A nanobody against a Nitrospira HPt domain

The nanobody covers a mostly helical surface of an HPt domain-containing protein from Nitrospira, where acidic side chains border hydrophobic residues and a glycine-rich stretch of exposed backbone. None of these binders has been made or tested, so the structures and binding effects are all computed.

Target sequence: MQTPPPASSDRVLVRIERDFESIVPGFLANRKKDLHTLHRALAEKDFRTIQLLGHRMKGDGGGYGFDRISEIGGVMELAAQRQDYAASEQHIKQLEHFLACVHIEYV

Starting nanobody: EVQLVESGGGLVQTGGSLRLSCTASGSIFSFDLVGWYRQVPGTQYELVAGIFRSGSTVYEDSVKGRFTISRDNAKNTLYLQMNSLKPEDTGMYYCAGINRRRKTKSWGQGTQVTVSS

Backbone model:
Amino acid sequence: MQTPPPASSDRVLVRIERDFESIVPGFLANRKKDLHTLHRALAEKDFRTIQLLGHRMKGDGGGYGFDRISEIGGVMELAAQRQDYAASEQHIKQLEHFLACVHIEYV
Amino acid sequence: EVQLVESGGGLVQTGGSLRLSCTASGSIFSFDLVGWYRQVPGTQYELVAGIFRSGSTVYEDSVKGRFTISRDNAKNTLYLQMNSLKPEDTGMYYCAGINRRRKTKSWGQGTQVTVSS
């Protein structure tokens, strides 16, 4: 698993309603677990797993307030459908970068 | 504006069950998230259970295993099955839906749940 560079100066700020405070940390923790699964799936060329996780992220991200996660999930799903290793790898890296850099402001 | 109307609250003894209903005047699929909220005493409303447009569900930790959220597409209705109720579940329960693209949140008027010892 690749470790992203230090990101303290390159934060991605996301504003989310305060009533979501109880569920957002769990959502993000689950996406970090998904990242581990995605790296293993890529190494095994298990594009079905990548497609399923991409599809789920596409459908769920925006509802939590993470439009970027939905966008990444959508392109990841399409890349995995094509069994496109390079595109799948790139989109997994995009997810990894986002998760490393995101900061939540509850409003 | 989509209107939400709750029903099904009432008085029940500890260990009992209630089923809450929430009927929308428009499509509940217009929401990115629709769910049930209750007010944390002295602070703000927190989501008790929700269902996203994708069908994914989420629950507050204190209700996991006891509460089940579901929806009926044909009736445009959201349900909350509440089992093994405890006195601490007492409160006003609101159905609410969020559309993040429109930056809107629709609330019902609430339905009272009272759990006696």
């Amino acid at each position: 698993m690749q470790t992203p560079p230090p990101a303290s100066s390159d934060r991605v700020l996301v504003r989310i309603e305060r009533d979501f405070e109880s569920i957002v940390p769990g959502f993000l923790a689950n996406r970090k677990k998904d990242l581990h699964t995605l790296h293993r799936a890529l190494a095994e060329k298990d594009f079905r797993t990548i497609q399923l996780l991409g599809h789920r992220m596409k459908g769920d991200g925006g509802g939590y307030g993470f439009d970027r996660i939905s966008e990444i999930g959508g392109v990841m799903e399409l890349a995995a459908q094509r069994q496109d290793y390079a595109a799948s790898e790139q989109h997994i890296k995009q997810l990894e970068h986002f998760l490393a850099c995101v900061h939540i402001e509850y409003v | 504006e989509v209107q939400l109307v709750e029903s099904g609250g009432g008085l029940v003894q500890t260990g009992g069950s209630l089923r809450l209903s929430c009927t929308a005047s428009g499509s509940i699929f217009s929401f990115d998230l629709v769910g049930w909220y209750r007010q944390v005493p002295g602070t703000q409303y927190e989501l008790v259970a929700g269902i996203f447009r994708s069908g994914s569900t989420v629950y507050e930790d204190s209700v996991k295993g006891r509460f089940t959220i579901s929806r009926d597409n044909a009736k445009n209705t959201l349900y909350l099955q509440m089992n093994s109720l405890k006195p601490e579940d007492t409160g006003m329960y609101y159905c609410a839906g969020i559309n993040r693209r429109r930056k809107t949140k629709s609330w019902g008027q609430g339905t009272q749940v009272t759990v006696s010892s």

Numbering runs sequentially along each chain, without an antibody scheme. The site comprises the target's acidic E17, D19 and D60, its hydrophobic F20, I23 and Y64, and its glycines G59, G62, G63 and G65. All mutations are in the binder. Each design is built on and compared with the reference, the best design so far, initially the starting nanobody.

Could L33D/R100I give the binder a tighter hold on the target?

Prediction: No, a looser hold. In the reference, CDR1's L33 packs against target F20. CDR3's R100 forms a salt bridge with target E17, touches F20 and hydrogen-bonds to the backbone of G62, G63 and Y64. The variant cannot be placed reliably. Aspartate puts charge beside an aromatic ring and isoleucine lacks arginine's polar groups, so either could be responsible.

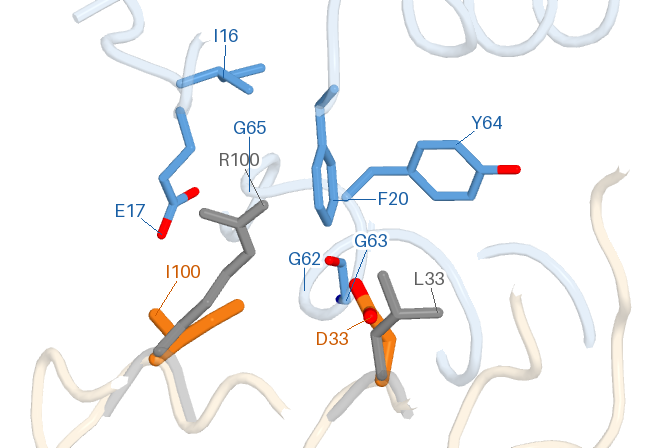
R100I/L33D overlaid on the reference pose near target E17, F20 and G62 to G65, with old side chains gray, new ones orange and target residues blue. The close-ups each come from a single predicted structure, whose polar contacts are dashed; the discussion ignores those that don't recur across predictions.

How would you characterise the effect of V58M/R100I on binding?

Prediction: Unfavourable, binding suffers. CDR2's V58 normally rests on target I23, and methionine keeps that position hydrophobic but lengthens it. The binding geometry is again uncertain. Losing R100's bonds is a plausible shared cause, though neither design isolates it.

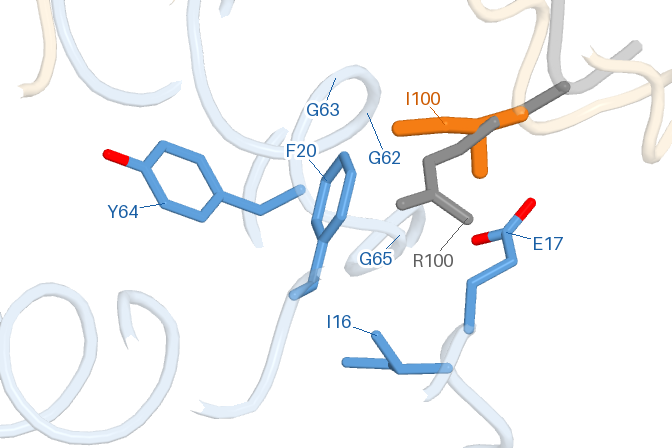
R100I laid onto the reference pose beside target E17, F20 and G62 to G65.

If F52L were adopted, would it be worth keeping?

Prediction: Not especially, binding barely changes. CDR2's F52 lies against target G63 and Y64, and leucine keeps these contacts while reaching D60. The binder's K105 picks up the salt bridge to target E17 as R100 loses it, along with a backbone hydrogen bond. Gains and losses seem to balance, and F52 stays.

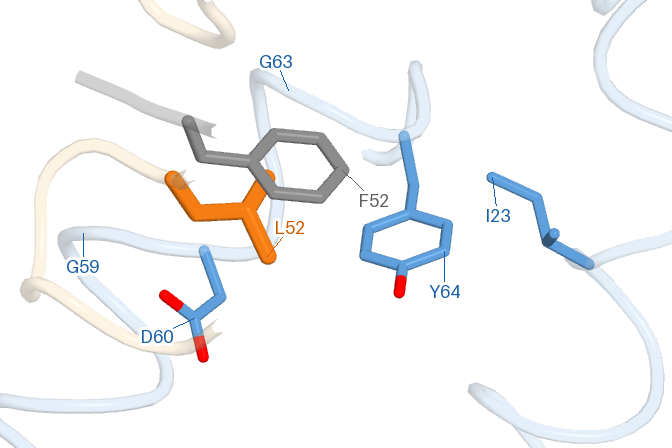
F52L near target D60, G63 and Y64.

What verdict would you give S56I for binding the target?

Prediction: Unfavourable, binding goes down. The hydroxyl of S56 in CDR2 hydrogen-bonds to target D60. Isoleucine cannot do this and brings a branched hydrocarbon up to the carboxylate, which may explain why no dependable pose emerges.

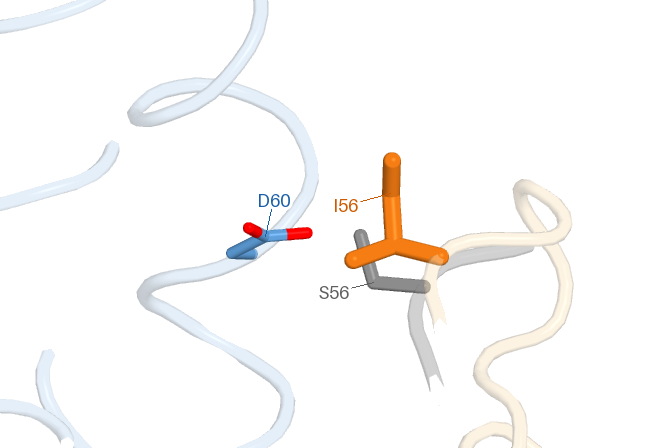
S56I beside target D60.

Could L33I/S54R tighten the binder's hold?

Prediction: No, the hold loosens. L33 meets target F20, while CDR2's S54 sits against target G59 and hydrogen-bonds to D60. Arginine might pair with D60, but it is bulky for so close an approach, and isoleucine changes the shape offered to F20. The model leaves the new contacts unresolved.

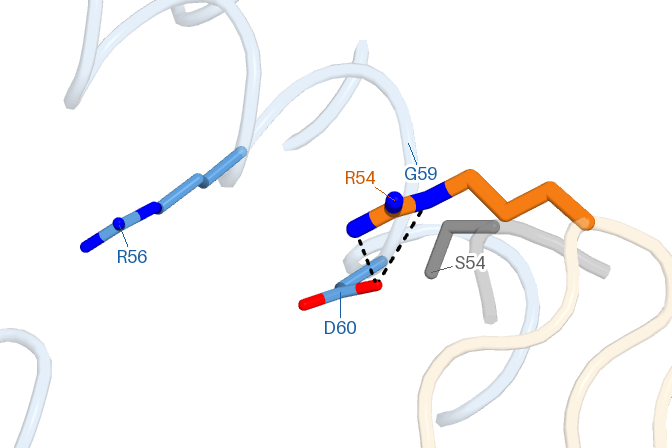
S54R near target R56, G59 and D60.

How would you describe the effect of D32N/I98R on binding?

Prediction: Unfavourable, binding weakens. CDR1's D32 only grazes target G63, whereas CDR3's I98 packs against F20. The variant has no well-defined placement. Trading hydrophobic packing for a long, charged side chain seems the likelier cost, but the mutations are not separated.

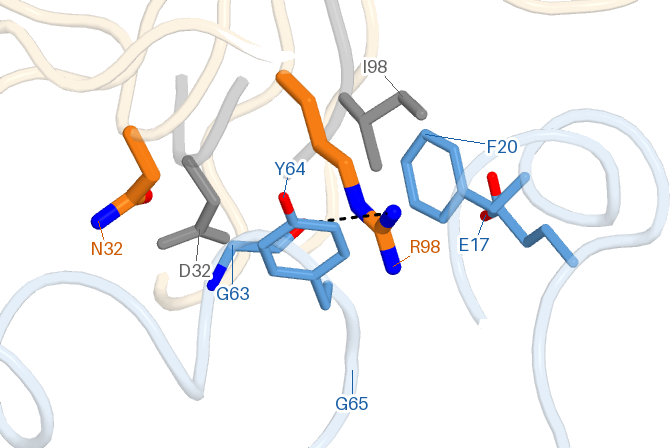
I98R/D32N near target E17, F20 and G63 to G65.

Would F52K/V58L be worth keeping if adopted?

Prediction: No, binding declines with it. Lysine introduces charge where F52 covers target G63 and Y64, and leucine enlarges the side chain facing I23. The complex is too uncertain to show new contacts, so poor burial of the charge and crowding both remain possible.

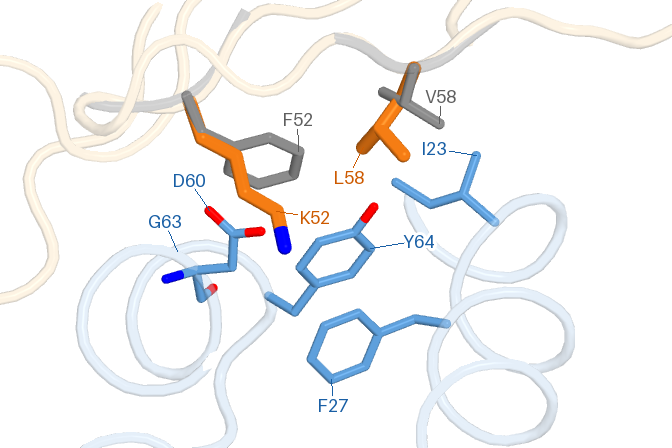
F52K/V58L overlaid on the reference pose near target I23, D60, G63 and Y64.

What is the verdict on S56K/R100L?

Prediction: Unfavourable, binding drops. The design removes S56's hydroxyl, which bonds to target D60, and R100's links to E17 and the backbone. Lysine could in principle pair with D60, but no trustworthy pose supports that. Keeping a positive charge somewhere in the interface does not appear to be enough.

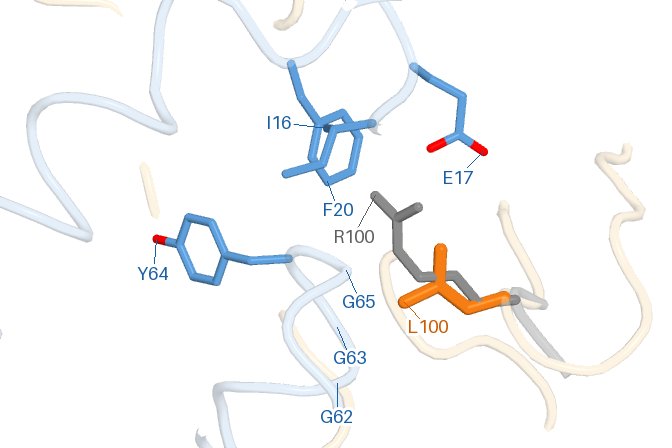
R100L laid onto the reference pose near target E17, F20 and G62 to G65.

Could L33M/K105R give the binder a firmer grip?

Prediction: Yes, a firmer grip. M33 packs against target F20 as leucine did, and R105 in CDR3 keeps lysine's salt bridge to target D19. Since the partners are unchanged, the contacts alone do not explain the gain. Flexible methionine may fit the ring better, or arginine may engage the carboxylate more fully. Both mutations pass into the new reference.

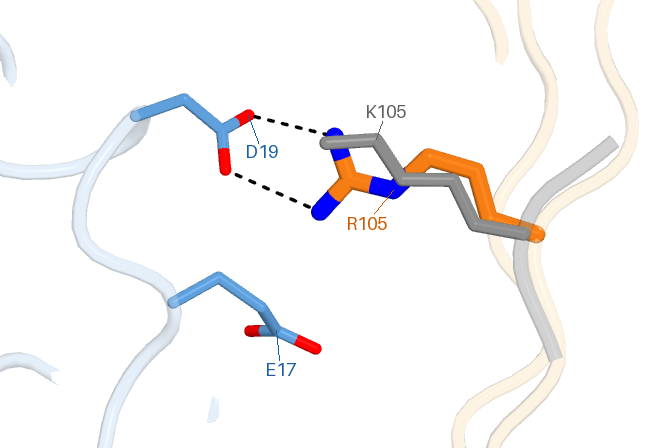
K105R beside target E17 and D19.

How would you characterise binding with F52W/R100T?

Prediction: Very unfavourable, binding suffers greatly. Tryptophan adds bulk where F52 meets target G63 and Y64. Threonine is polar, but uncharged and probably too short to reproduce R100's bonds to E17 and the backbone. With the pose in doubt, the loss cannot be apportioned.

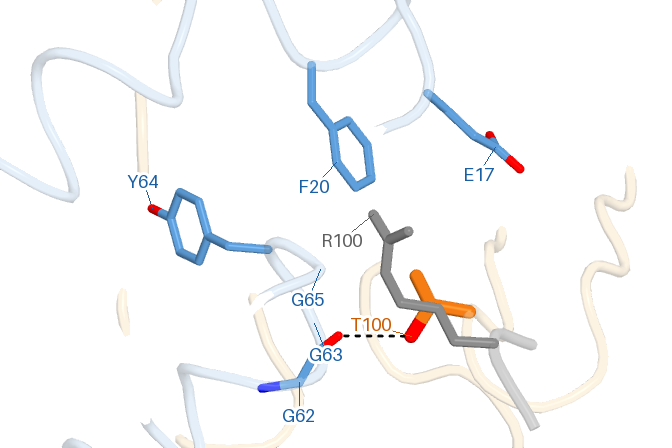
R100T near target E17, F20 and G62 to G65.

If F52L/S54G were adopted, would it be worth keeping?

Prediction: No, binding declines. L52 touches target D60 and Y64 but lacks phenylalanine's contact with G63. G54 bonds to D60 through its backbone, giving up serine's hydroxyl and its packing against G59. F52L was neutral in the starting design, which casts suspicion on the glycine or the combination.

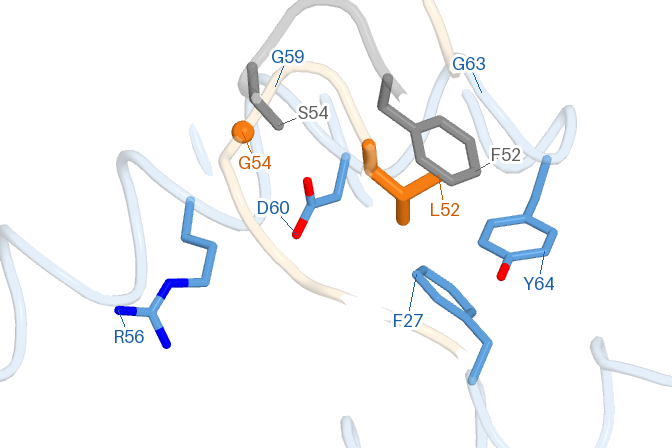
F52L/S54G near target G59, D60, G63 and Y64.

What verdict would you give F52N/V58T?

Prediction: Strongly unfavourable, binding falls sharply. Polar groups replace hydrophobic ones facing target G63 and Y64 (position 52) and I23 (position 58). The model cannot settle on an arrangement, perhaps because these groups would shed water without finding hydrogen-bond partners.

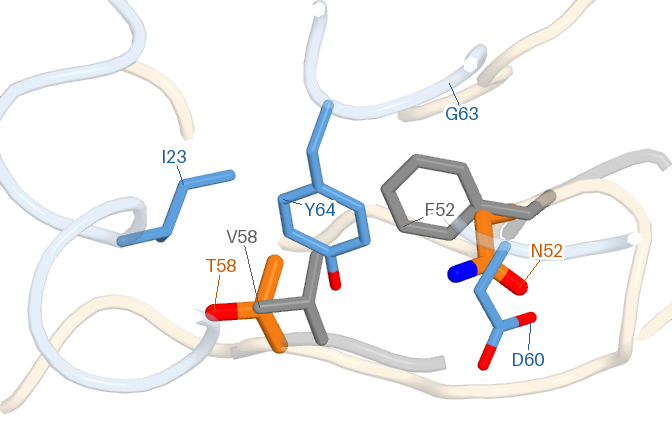
F52N/V58T near target I23, D60, G63 and Y64.

Could F52Y/R105K give the binder a tighter hold?

Prediction: No, a far looser hold. Tyrosine adds a hydroxyl to the ring lying on target G63 and Y64, and lysine replaces the arginine paired with D19. The new contacts are undetermined. Lysine made that salt bridge in the starting design, so an ill-fitting hydroxyl is a reasonable suspect, though the reversal may also cost something.

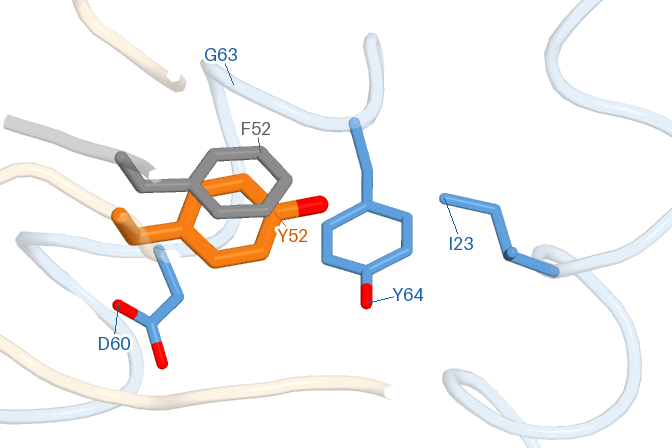
F52Y near target I23, D60, G63 and Y64.

How would you characterise the effect of R53L on binding?

Prediction: Favourable, binding improves. R53 in CDR2 has no lasting contact with the target, whereas leucine packs against G59. Glycine leaves the helix surface open, and a nonpolar side chain probably covers it better than a charged one. L53 joins the reference.

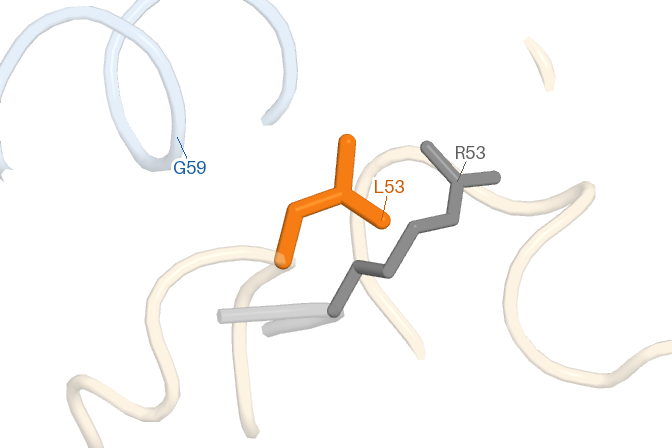
R53L beside target G59.

Would S54N/S56N be worth keeping if adopted?

Prediction: No, binding declines steeply. Both serines hydrogen-bond to target D60, and S54 also touches G59. Asparagine can donate hydrogen bonds too, yet the variant finds no convincing pose. Size and geometry appear to matter here as well as polarity.

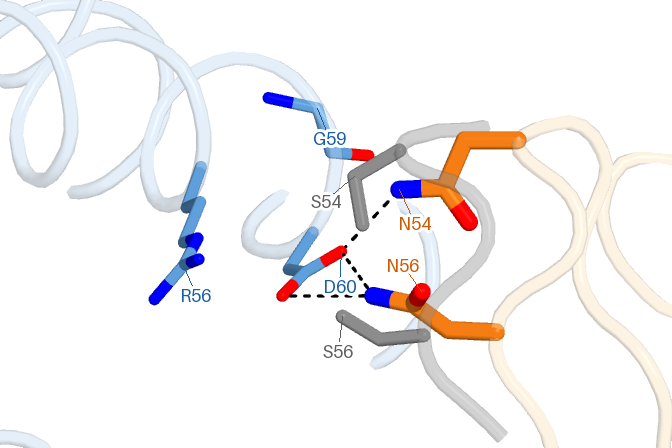
S54N/S56N near target R56, G59 and D60.

What is the verdict on L53F/R100L?

Prediction: Strongly unfavourable, binding goes far down. A larger ring replaces the leucine on target G59, and R100's bonds to E17 and the G62 and G63 backbone become impossible. The placement is unreliable. Every design replacing R100 has lost ground, so this one says little about phenylalanine at 53.

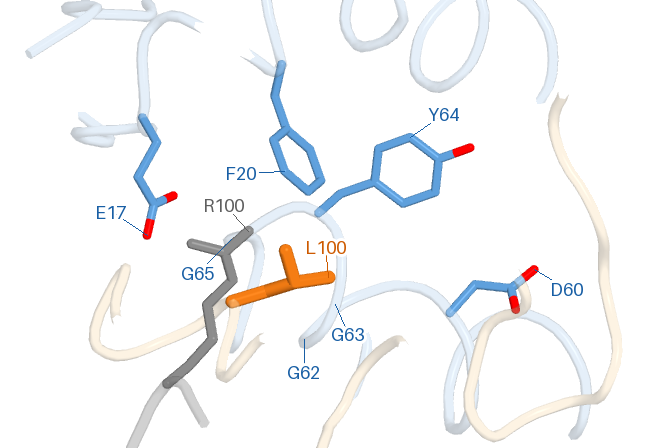
R100L overlaid on the reference pose near target E17, F20 and G62 to G65.

Could S54G alone tighten the hold on the target?

Prediction: No, the hold is looser. Serine's packing on target G59 and side-chain bond to D60 give way to backbone hydrogen bonds with both. F52 also reaches target F20, and R105 reaches E17. These added contacts do not explain a decline, though glycine's flexibility may make the loop costlier to order.

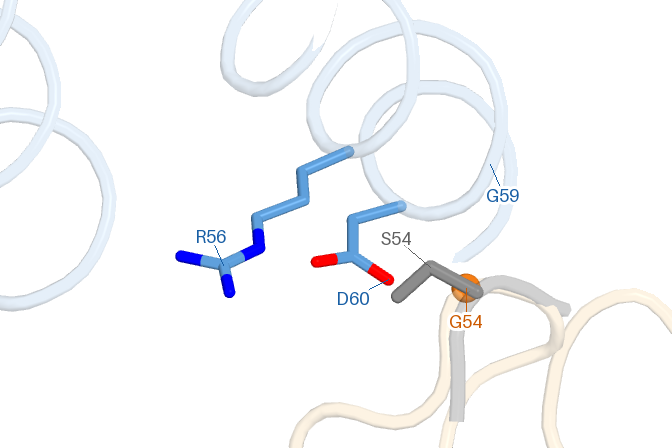
S54G near target R56, G59 and D60.

How would you describe the effect of S54G/V58P on binding?

Prediction: Very favourable, binding improves greatly. G54 again bonds through its backbone to target G59 and D60, and P58 takes over valine's contact with I23. The binder's S56 loses its side-chain bond to D60, but framework L47 gains target F20, and F52 gains F20 and I23. Because S54G alone is worse, proline makes the difference in this background, perhaps by stiffening the segment and seating the hydrophobic patch more snugly. V58P alone is untested, and both mutations enter the reference.

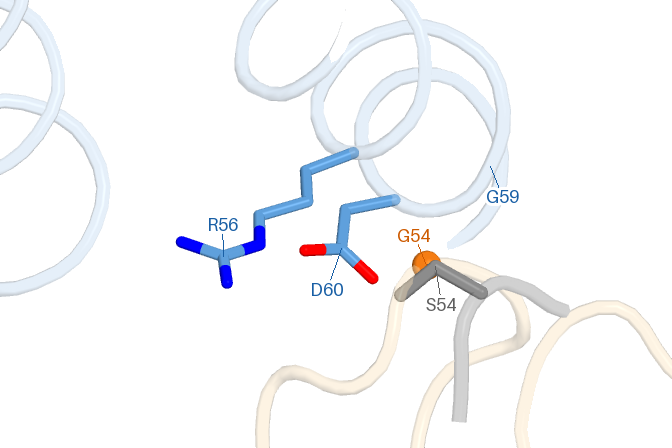
S54G, from the S54G/V58P design, near target R56, G59 and D60.

If N99D were adopted, would it be worth keeping?

Prediction: Not especially, binding is essentially unchanged. Neither asparagine nor aspartate at this CDR3 position makes a persistent target contact, so the added charge probably matters little. N99 stays.

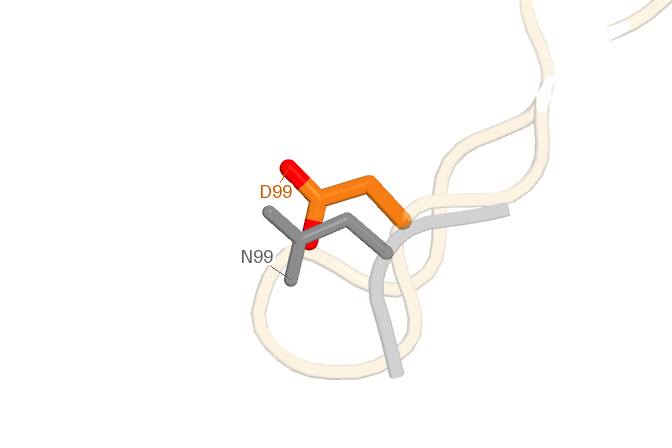
N99D, with no target residue near enough to be drawn.

The best design overall carries L33M/R53L/S54G/V58P/K105R. It is predicted to bind far better than the starting nanobody, and its interface is modelled with confidence.

Final nanobody: EVQLVESGGGLVQTGGSLRLSCTASGSIFSFDMVGWYRQVPGTQYELVAGIFLGGSTPYEDSVKGRFTISRDNAKNTLYLQMNSLKPEDTGMYYCAGINRRRKTRSWGQGTQVTVSS

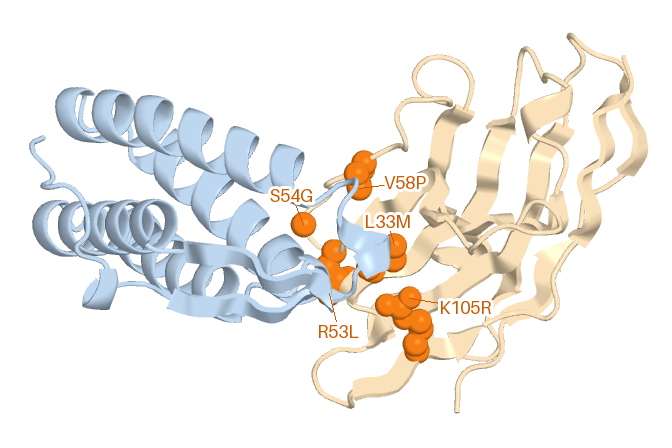
The final complex, with the target pale blue, the binder pale orange and side chains that differ from the start shown as orange spheres.

The predictions favour hydrophobic cover for target F20 and I23, supplied by the binder's M33, L47, F52, P58 and I98. F52 also spans target D60, G63 and Y64. Leucine can stand in for it in the starting design, but designs with polar, charged or larger residues there all fare worse, always alongside another mutation.

Around target G59 and D60, the favoured CDR2 has leucine at 53 and small residues after it. G54, G55 and S56 offer backbone hydrogen bonds to D60, and S56 also bonds to target Y64. Glycine at 54 pays off only in company with proline at 58.

For target E17 and D19, the predictions favour the binder's R100 and R105, with framework Y37 hydrogen-bonding to D19. R100 also binds the exposed backbone at G62 and G63 and is best left in place, although it is never changed alone. The changes to avoid appear to be larger side chains at 54 and 56, added charge against F20, and the loss of that arginine.